A tyrosine on a loop of pyridoxal kinase offered the most distinctive feature of this binding site, an aromatic ring for a partner to pack against. The target came from Ecdysozoa, possibly as just part of the enzyme, and the binder was a helical miniprotein of 78 residues.

Target sequence: MKTVEERLKEERKNKRVLSIQSHVVSGYAGNKCSVFPLQLHGFEVDFINSVQFSQHTGHKVVRGQRLTKDDLDILYQGLKENGINKYSHILTGYCGDPSFLHTIANIVSDLKTLYKEDLLYVCDPVMGDGGEYVSCKIHVFNNCNI

Starting binder: GEAEIAASLEAQLDFVLSQEGVDAADALSAISSLITAARALFLSEARSSGDGDPEEVDREVEKLERSFRRKFERKFFR

The predicted pose of the binder on its target:
């Protein structure tokens, strides 16, 4: 029979997310949109901003930084070296850069080694096209192809 | 549960669409991110219940996506 404290620890173990998505200073995209609903429903969310832009790239002038594959790797290695790379979920947004995608794949592979079938990987499908309406088809990603 | 999850994501999209200056590209990006979050949340609910059906998760996500589609169309096409 589990105590309340033991039950809460197990629930936290099953509700930790690593979210690798975009960020915008003005507007709503990527992590800025998704982190709050996840937290509202009891997830501990560690997020890495794959980009930090002044606003969504659909605007006339956009300034900001893109995280490099090496920067992503360094951040993950820091989590791992401190023994805090403990996640039940990994979420990724759209990324067109193959080298960054390979680093994401390495992170997912490392987490799958640690957590196997307990890790849920959720990938962002292609949904938008230049501001036009699109029909979104949701993919079930149990162990997404990487 | 799923109803509370859906309600909160609907409310988040309503908030995004209400912001001055939001355009269709912003809204589509927000929708994509919210659907990604929804899938994670519904999968977590299904796993916790122990009787989760992946097809039920897909149906719940599709239902939410249809609702998001209607809100997007109302804002930008009608």

Every structure and outcome here was computed, not measured in an experiment.

That tyrosine was the target's Tyr28, and the binder met it with Phe15, Val16 and Gln19. The binder's first helix also lay against target Pro37 and His41. Its second helix ran past target Cys33, Ser34 and Leu38 and across the strand residues Leu91 and Val122, while its third reached target Tyr133 and Ile138. Each mutant carried substitutions in the binder and was compared with the current lead, initially the starting design.

The first mutant combined Ala30 to Lys with Arg47 to Leu, and predicted binding dropped sharply. No reliable bound structure emerged. In the lead, binder Ala30 had grazed target Tyr28 and Cys33, while Arg47 had hydrogen-bonded to the backbone of target Asp118 and rested against Leu120. Leucine cannot make that side-chain bond, and lysine may have been awkward in place of a small alanine, but either could have been responsible.

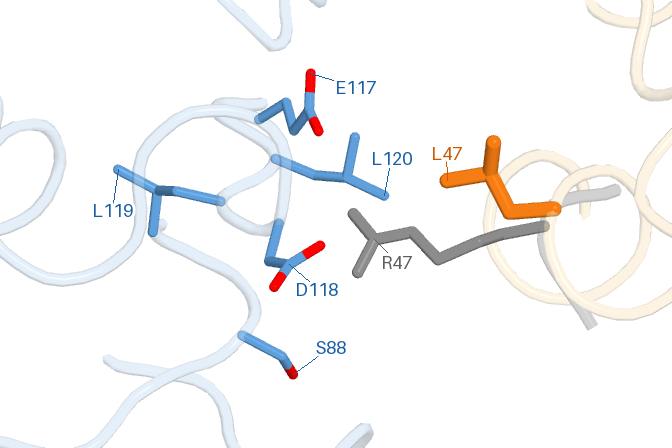
Arg47 to Leu near target Glu117, Asp118 and Leu120, with the old side chain gray, the new one orange and target residues blue. Each close-up shows one of several predicted models, with close polar atoms joined by dashes; the text counts only contacts that most of the models share.

With Ser33 to Asp and Glu65 to Ile, the modelled complex bound less tightly than the lead. Binder Asp33 kept the serine's hydrogen bond to the backbone of target Gly30, but brought a negative charge close to target Asp124. Binder position 65 exchanged target Ile138 for Phe141 as its partner. Repulsion between the aspartates was a plausible cost, although the pairing left this unproven.

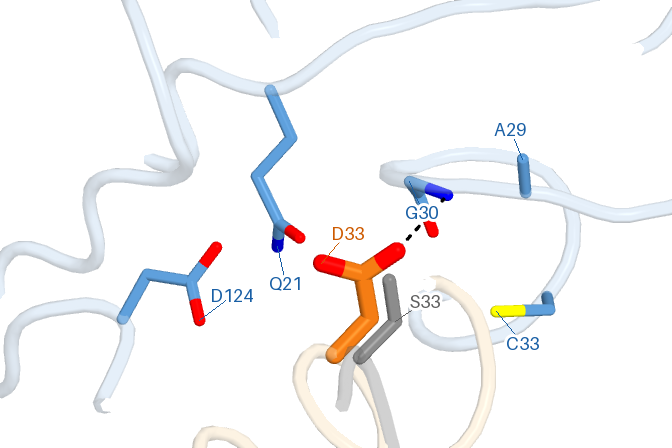
Ser33 to Asp beside target Gly30, Cys33 and Asp124.

For the mutant carrying Gln12 to Tyr and Leu43 to Ser, predicted affinity rose. On the binder's first helix, Gln12 had packed against target Pro37, and the tyrosine extended that contact to Cys33 and Phe36. Binder position 43 touched the target only lightly before and after, and binder Ser33 gained a backbone hydrogen bond to target Ser34. A broad ring covering a nonpolar patch was the likelier explanation, though it was not tested alone. This mutant became the current lead.

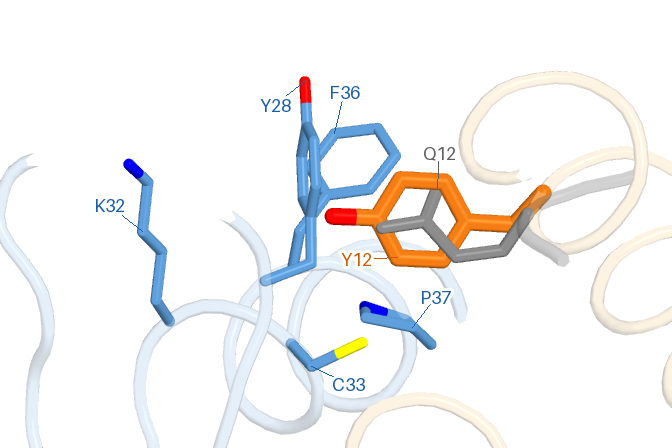
Gln12 to Tyr among target Cys33, Phe36 and Pro37.

Changing Ser33 to Thr was expected to decrease affinity. The threonine still sat against target Gly30 and Cys33, but the hydrogen bonds to target Gly30 and Ser34 disappeared, as did the packing of binder Ala37 on target Ser34. Threonine keeps the hydroxyl and adds only a methyl group, so this single substitution suggested a snug site with strict geometry.

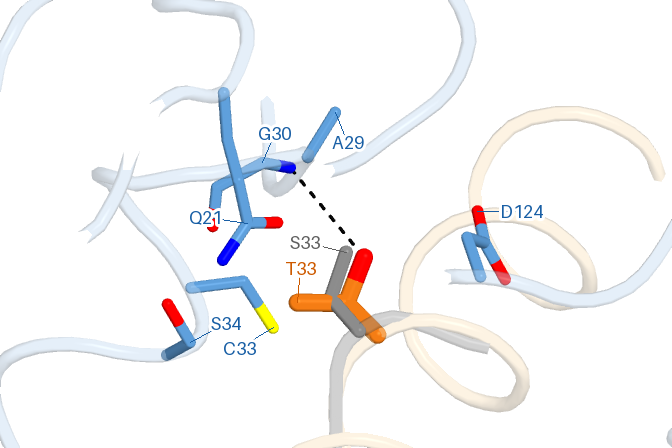
Ser33 to Thr beside target Gly30, Cys33 and Ser34.

Ser29 to Ala together with Ser48 to Arg improved predicted binding. Binder position 29 lay against target His56 with either side chain, and position 48 made no lasting contact with either, so the contacts did not explain the gain. Alanine generally favors a helix more than serine does, which may have helped. Both substitutions were carried forward in the new lead.

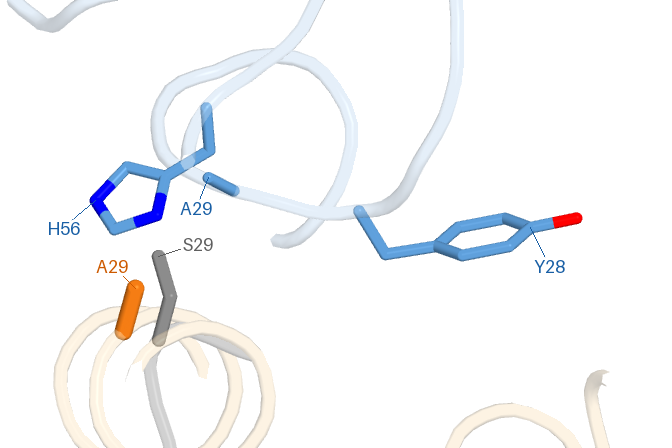
Ser29 to Ala near target Tyr28, Ala29 and His56.

Ala40 to Arg was tried with Arg69 to Met, and computed binding fell steeply. The mutant could not be placed on the target with confidence. Binder Ala40 had touched target His89, among largely nonpolar neighbors, whereas Arg69 had no stable contact in this lead. Burying a charge at position 40 was the more likely problem, though the methionine could not be cleared.

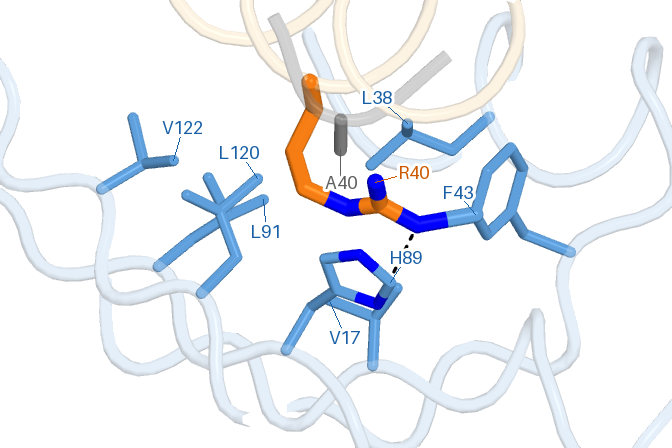
Ala40 to Arg near target Leu38, Phe43, His89 and Leu91.

The mutant with Ile5 to Ser and Tyr12 to Met was predicted to bind about as tightly as the lead. Binder Ser5 only brushed target His41, where isoleucine had packed, but Ser8 now leaned on that histidine as well. Binder Met12 kept target Cys33 and traded Phe36 for Tyr28. A flexible nonpolar chain apparently could stand in for the ring, at least in this pairing. The lead stayed unchanged.

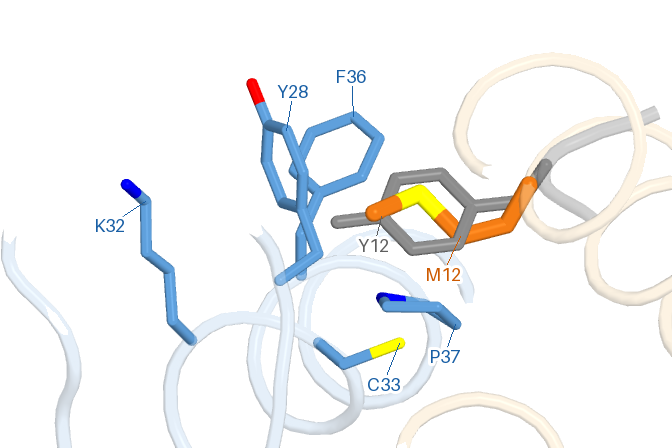
Tyr12 to Met among target Tyr28, Cys33 and Phe36.

For Ala37 to Met with Arg47 to Tyr, modelled affinity fell a long way. Binder Met37 reached beyond the alanine's partners, target Ser34 and Leu38, to Leu91. Binder Tyr47 hydrogen-bonded to the backbone of target Glu117 instead of Asp118. The whole binder shifted, gaining hydrogen bonds to target Tyr28 and His89 but loosening the hold of its Ser33 on target Gly30 and Ser34. Either bulky newcomer might have forced the move, and the added contacts evidently did not compensate.

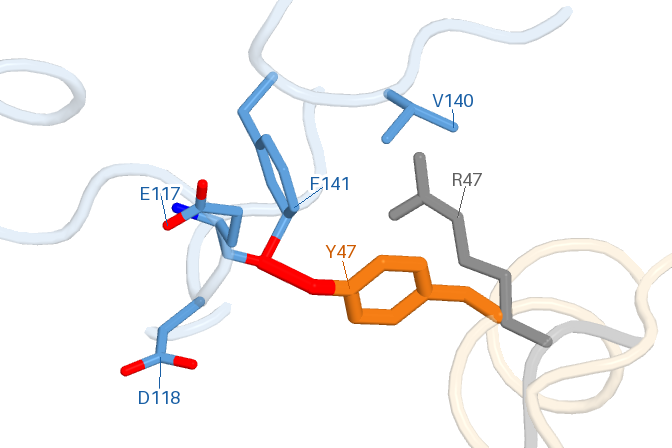
Arg47 to Tyr near target Glu117 and Asp118, with the old binder laid onto the new pose.

After Glu65 to Leu, affinity was expected to stay put. The glutamate, on the binder's third helix, had only skimmed target Ile138, and the leucine found no regular partner. A nonpolar side chain seemingly offered little so far out on the edge of the interface, and it was not kept.

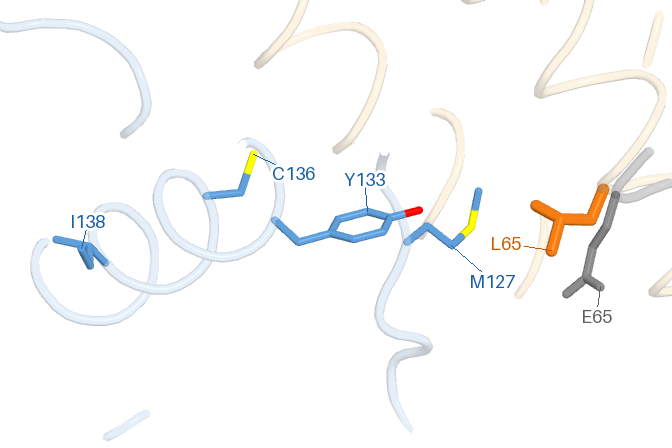
Glu65 to Leu near target Tyr133 and Ile138.

Ser32 to Tyr left predicted binding steady. The binder gave up a hydrogen bond to target Asp124, and the new ring packed against target Val126. The two interactions may have been of similar worth, or neither may have mattered much. The lead retained its serine.

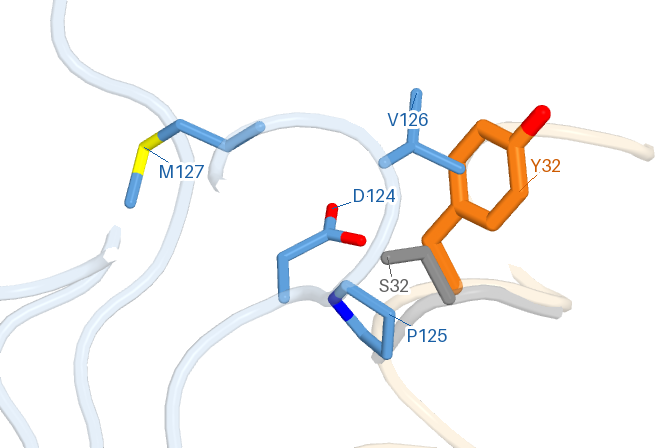
Ser32 to Tyr beside target Asp124 and Val126.

Ala30 to Glu was paired with Phe72 to Leu, and binding dropped in the prediction. Binder Glu30 lay against target Tyr28 as the alanine had, but binder Ser33 lost its backbone hydrogen bond to target Ser34. Position 72 had no persistent target contact with either residue. Like the earlier lysine, glutamate may have been too long or too charged for position 30, although shrinking Phe72 could also have disturbed the binder's own packing.

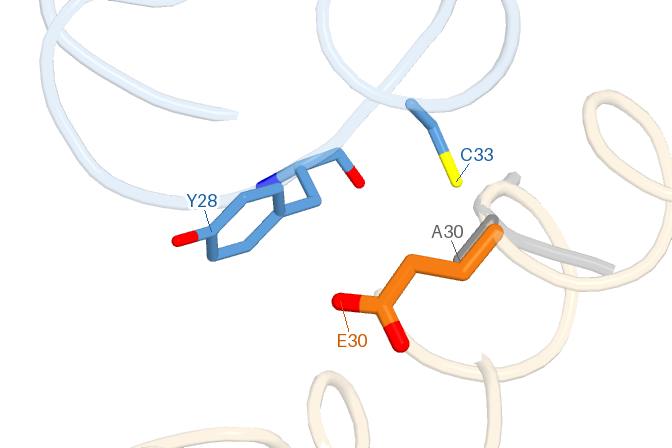
Ala30 to Glu beside target Tyr28 and Cys33.

The complex carrying Ser8 to Ala and Leu28 to Glu was computed to bind far less tightly. Removing the hydroxyl of binder Ser8 erased its hydrogen bond to target His41. Binder Leu28 had packed against target Tyr133, and the glutamate abandoned that contact. A polar and a nonpolar interaction thus vanished together, and their shares of the loss could not be separated.

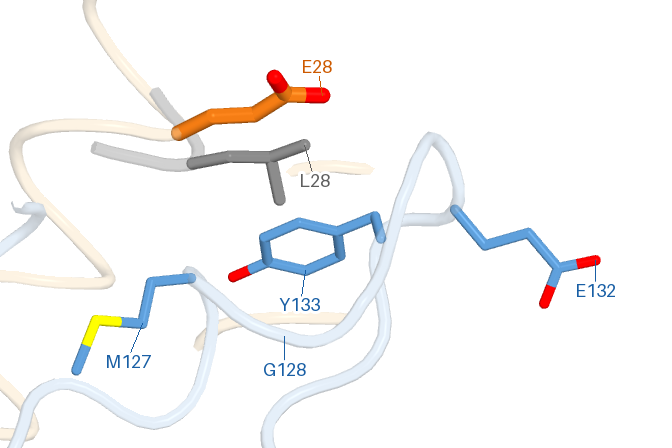
Leu28 to Glu near target Met127, Glu132 and Tyr133.

With Ala37 to Ile and Arg69 to Lys, predicted affinity declined. Binder Ile37 added target Pro37 to its contacts with Ser34 and Leu38. However, binder Leu9 came away from that proline, and binder Ser33 lost its packing on target Gly30 and its bond to Ser34. Since position 69 stayed clear of the target, crowding by isoleucine was the more natural reading.

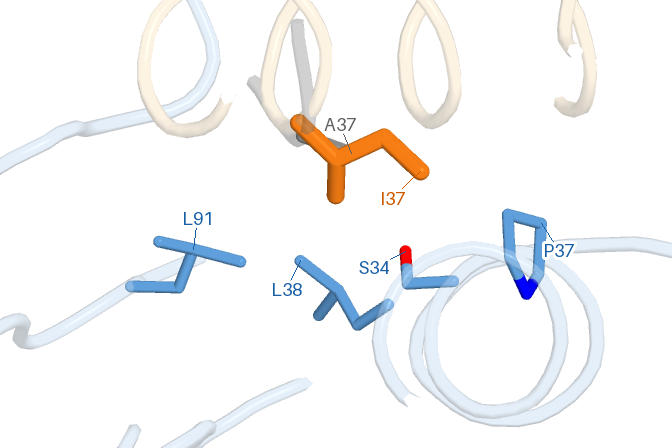
Ala37 to Ile among target Ser34, Pro37 and Leu38.

Combining Ser33 to Asn with Phe68 to Met was expected to decrease affinity greatly. Binder Asn33 remained against target Gly30 and Cys33 but made neither of the serine's hydrogen bonds. Farther along that helix, binder Ala37 lost target Ser34, and Ala40 and Ser43 lost target His89. Position 68 had no sustained target contact, though it may have supported the fold. As with aspartate and threonine, a residue larger than serine appeared to fit poorly at position 33.

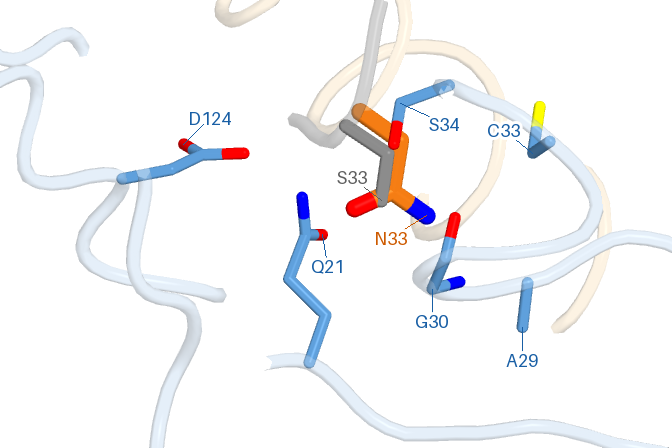
Ser33 to Asn beside target Gly30, Cys33 and Ser34.

Ala37 to Val held predicted binding level. Valine touched the same target residues as alanine, Ser34 and Leu38. The contacts of binder Ser33 and Ala40 loosened, while binder Arg48 gained a salt bridge to target Glu11. Set beside the isoleucine and methionine mutants, this suggested room for a modest increase in size but no reward for it. The alanine remained in the lead.

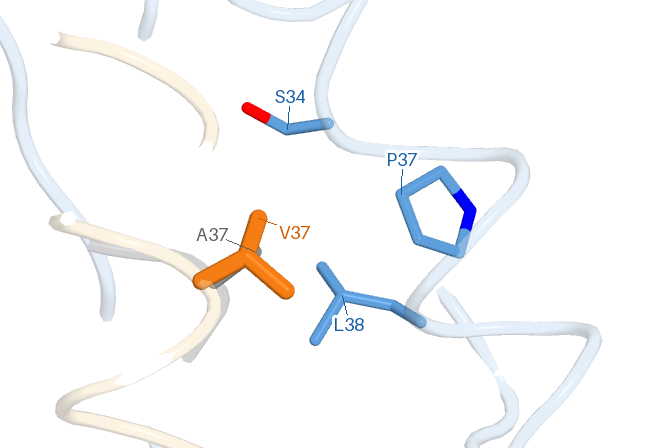
Ala37 to Val among target Ser34, Pro37 and Leu38.

Ala40 to Phe was tried alone, and modelled binding rose. Where the binder's alanine had touched only target His89, the ring settled among Val17, Leu38, Phe43, His89, Leu91 and Val122. The binder shifted, so that its Val22 and Ala30 engaged target Tyr28 and its Asp23 hydrogen-bonded to target His59. Binder Ser32 lost its bond to target Asp124, and Ser33 its bond to target Ser34. Filling a hydrophobic pocket probably outweighed those losses, and the same oily lining would account for the poor showing of arginine. This mutant became the current lead.

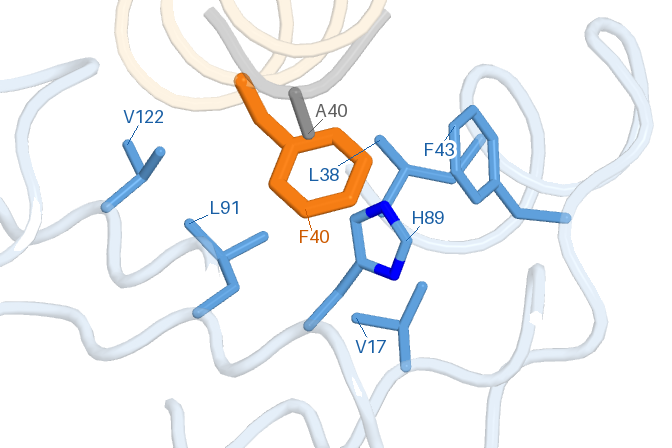
Ala40 to Phe among target Val17, Leu38, Phe43, His89, Leu91 and Val122.

The mutant with Val22 to Gln and Arg47 to Lys was predicted to bind about as well as the lead. Binder Gln22 largely withdrew from target Tyr28, and neighboring Asp23 lost its bond to target His59. Arginine had hydrogen-bonded to the backbones of target Glu117 and Asp118, and lysine kept the first bond while resting against Asp118. A long, positive hydrogen-bond donor seemed sufficient there. Neither substitution was adopted.

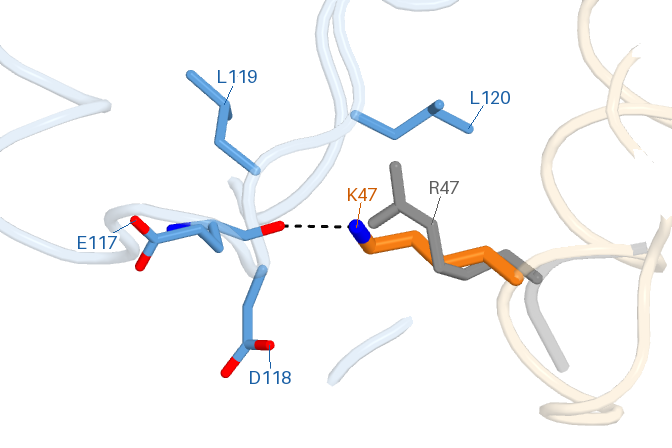
Arg47 to Lys near target Glu117 and Asp118.

The best design overall was therefore the Ala40 to Phe mutant, which also carried Gln12 to Tyr, Ser29 to Ala, Leu43 to Ser and Ser48 to Arg. It was predicted to bind far better than the starting design, with a confidently modelled interface.

Final binder: GEAEIAASLEAYLDFVLSQEGVDAADALAAISSLITAARFLFSSEARRSGDGDPEEVDREVEKLERSFRRKFERKFFR

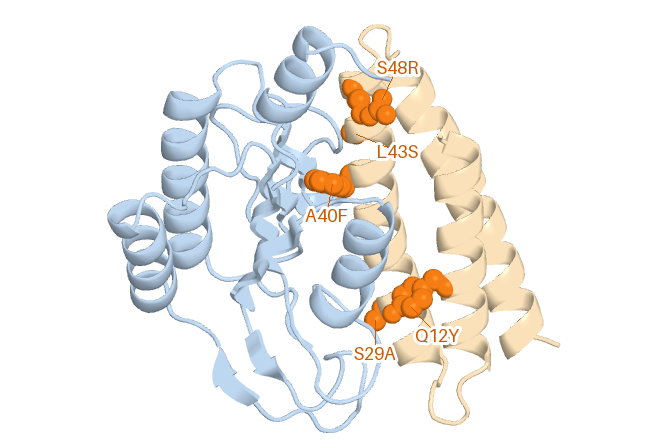
The whole final complex, with the target pale blue, the binder pale orange and side chains that differ from the start shown as orange spheres.

The predictions favored a binder anchored by its second helix, with large and small side chains carefully placed. Most clearly, they favored phenylalanine at binder position 40, in the pocket lined by target Leu38, Phe43, Leu91 and Val122. They also favored serine at 33, hydrogen-bonded to target Gly30, and alanine or at most valine at 37. Evidence from paired substitutions, and so less certain, supported tyrosine or methionine at binder position 12 near target Cys33, alanine at 30 against target Tyr28, and arginine or lysine at 47 for the backbone around target Glu117 and Asp118. It also argued against giving up binder Ser8 and Leu28 together. Binder positions 32 and 65 tolerated change. The choices to avoid were charge in the hydrophobic pocket or against target Tyr28, a negative group near target Asp124, and extra bulk where the second helix pressed close to target Gly30 and Ser34.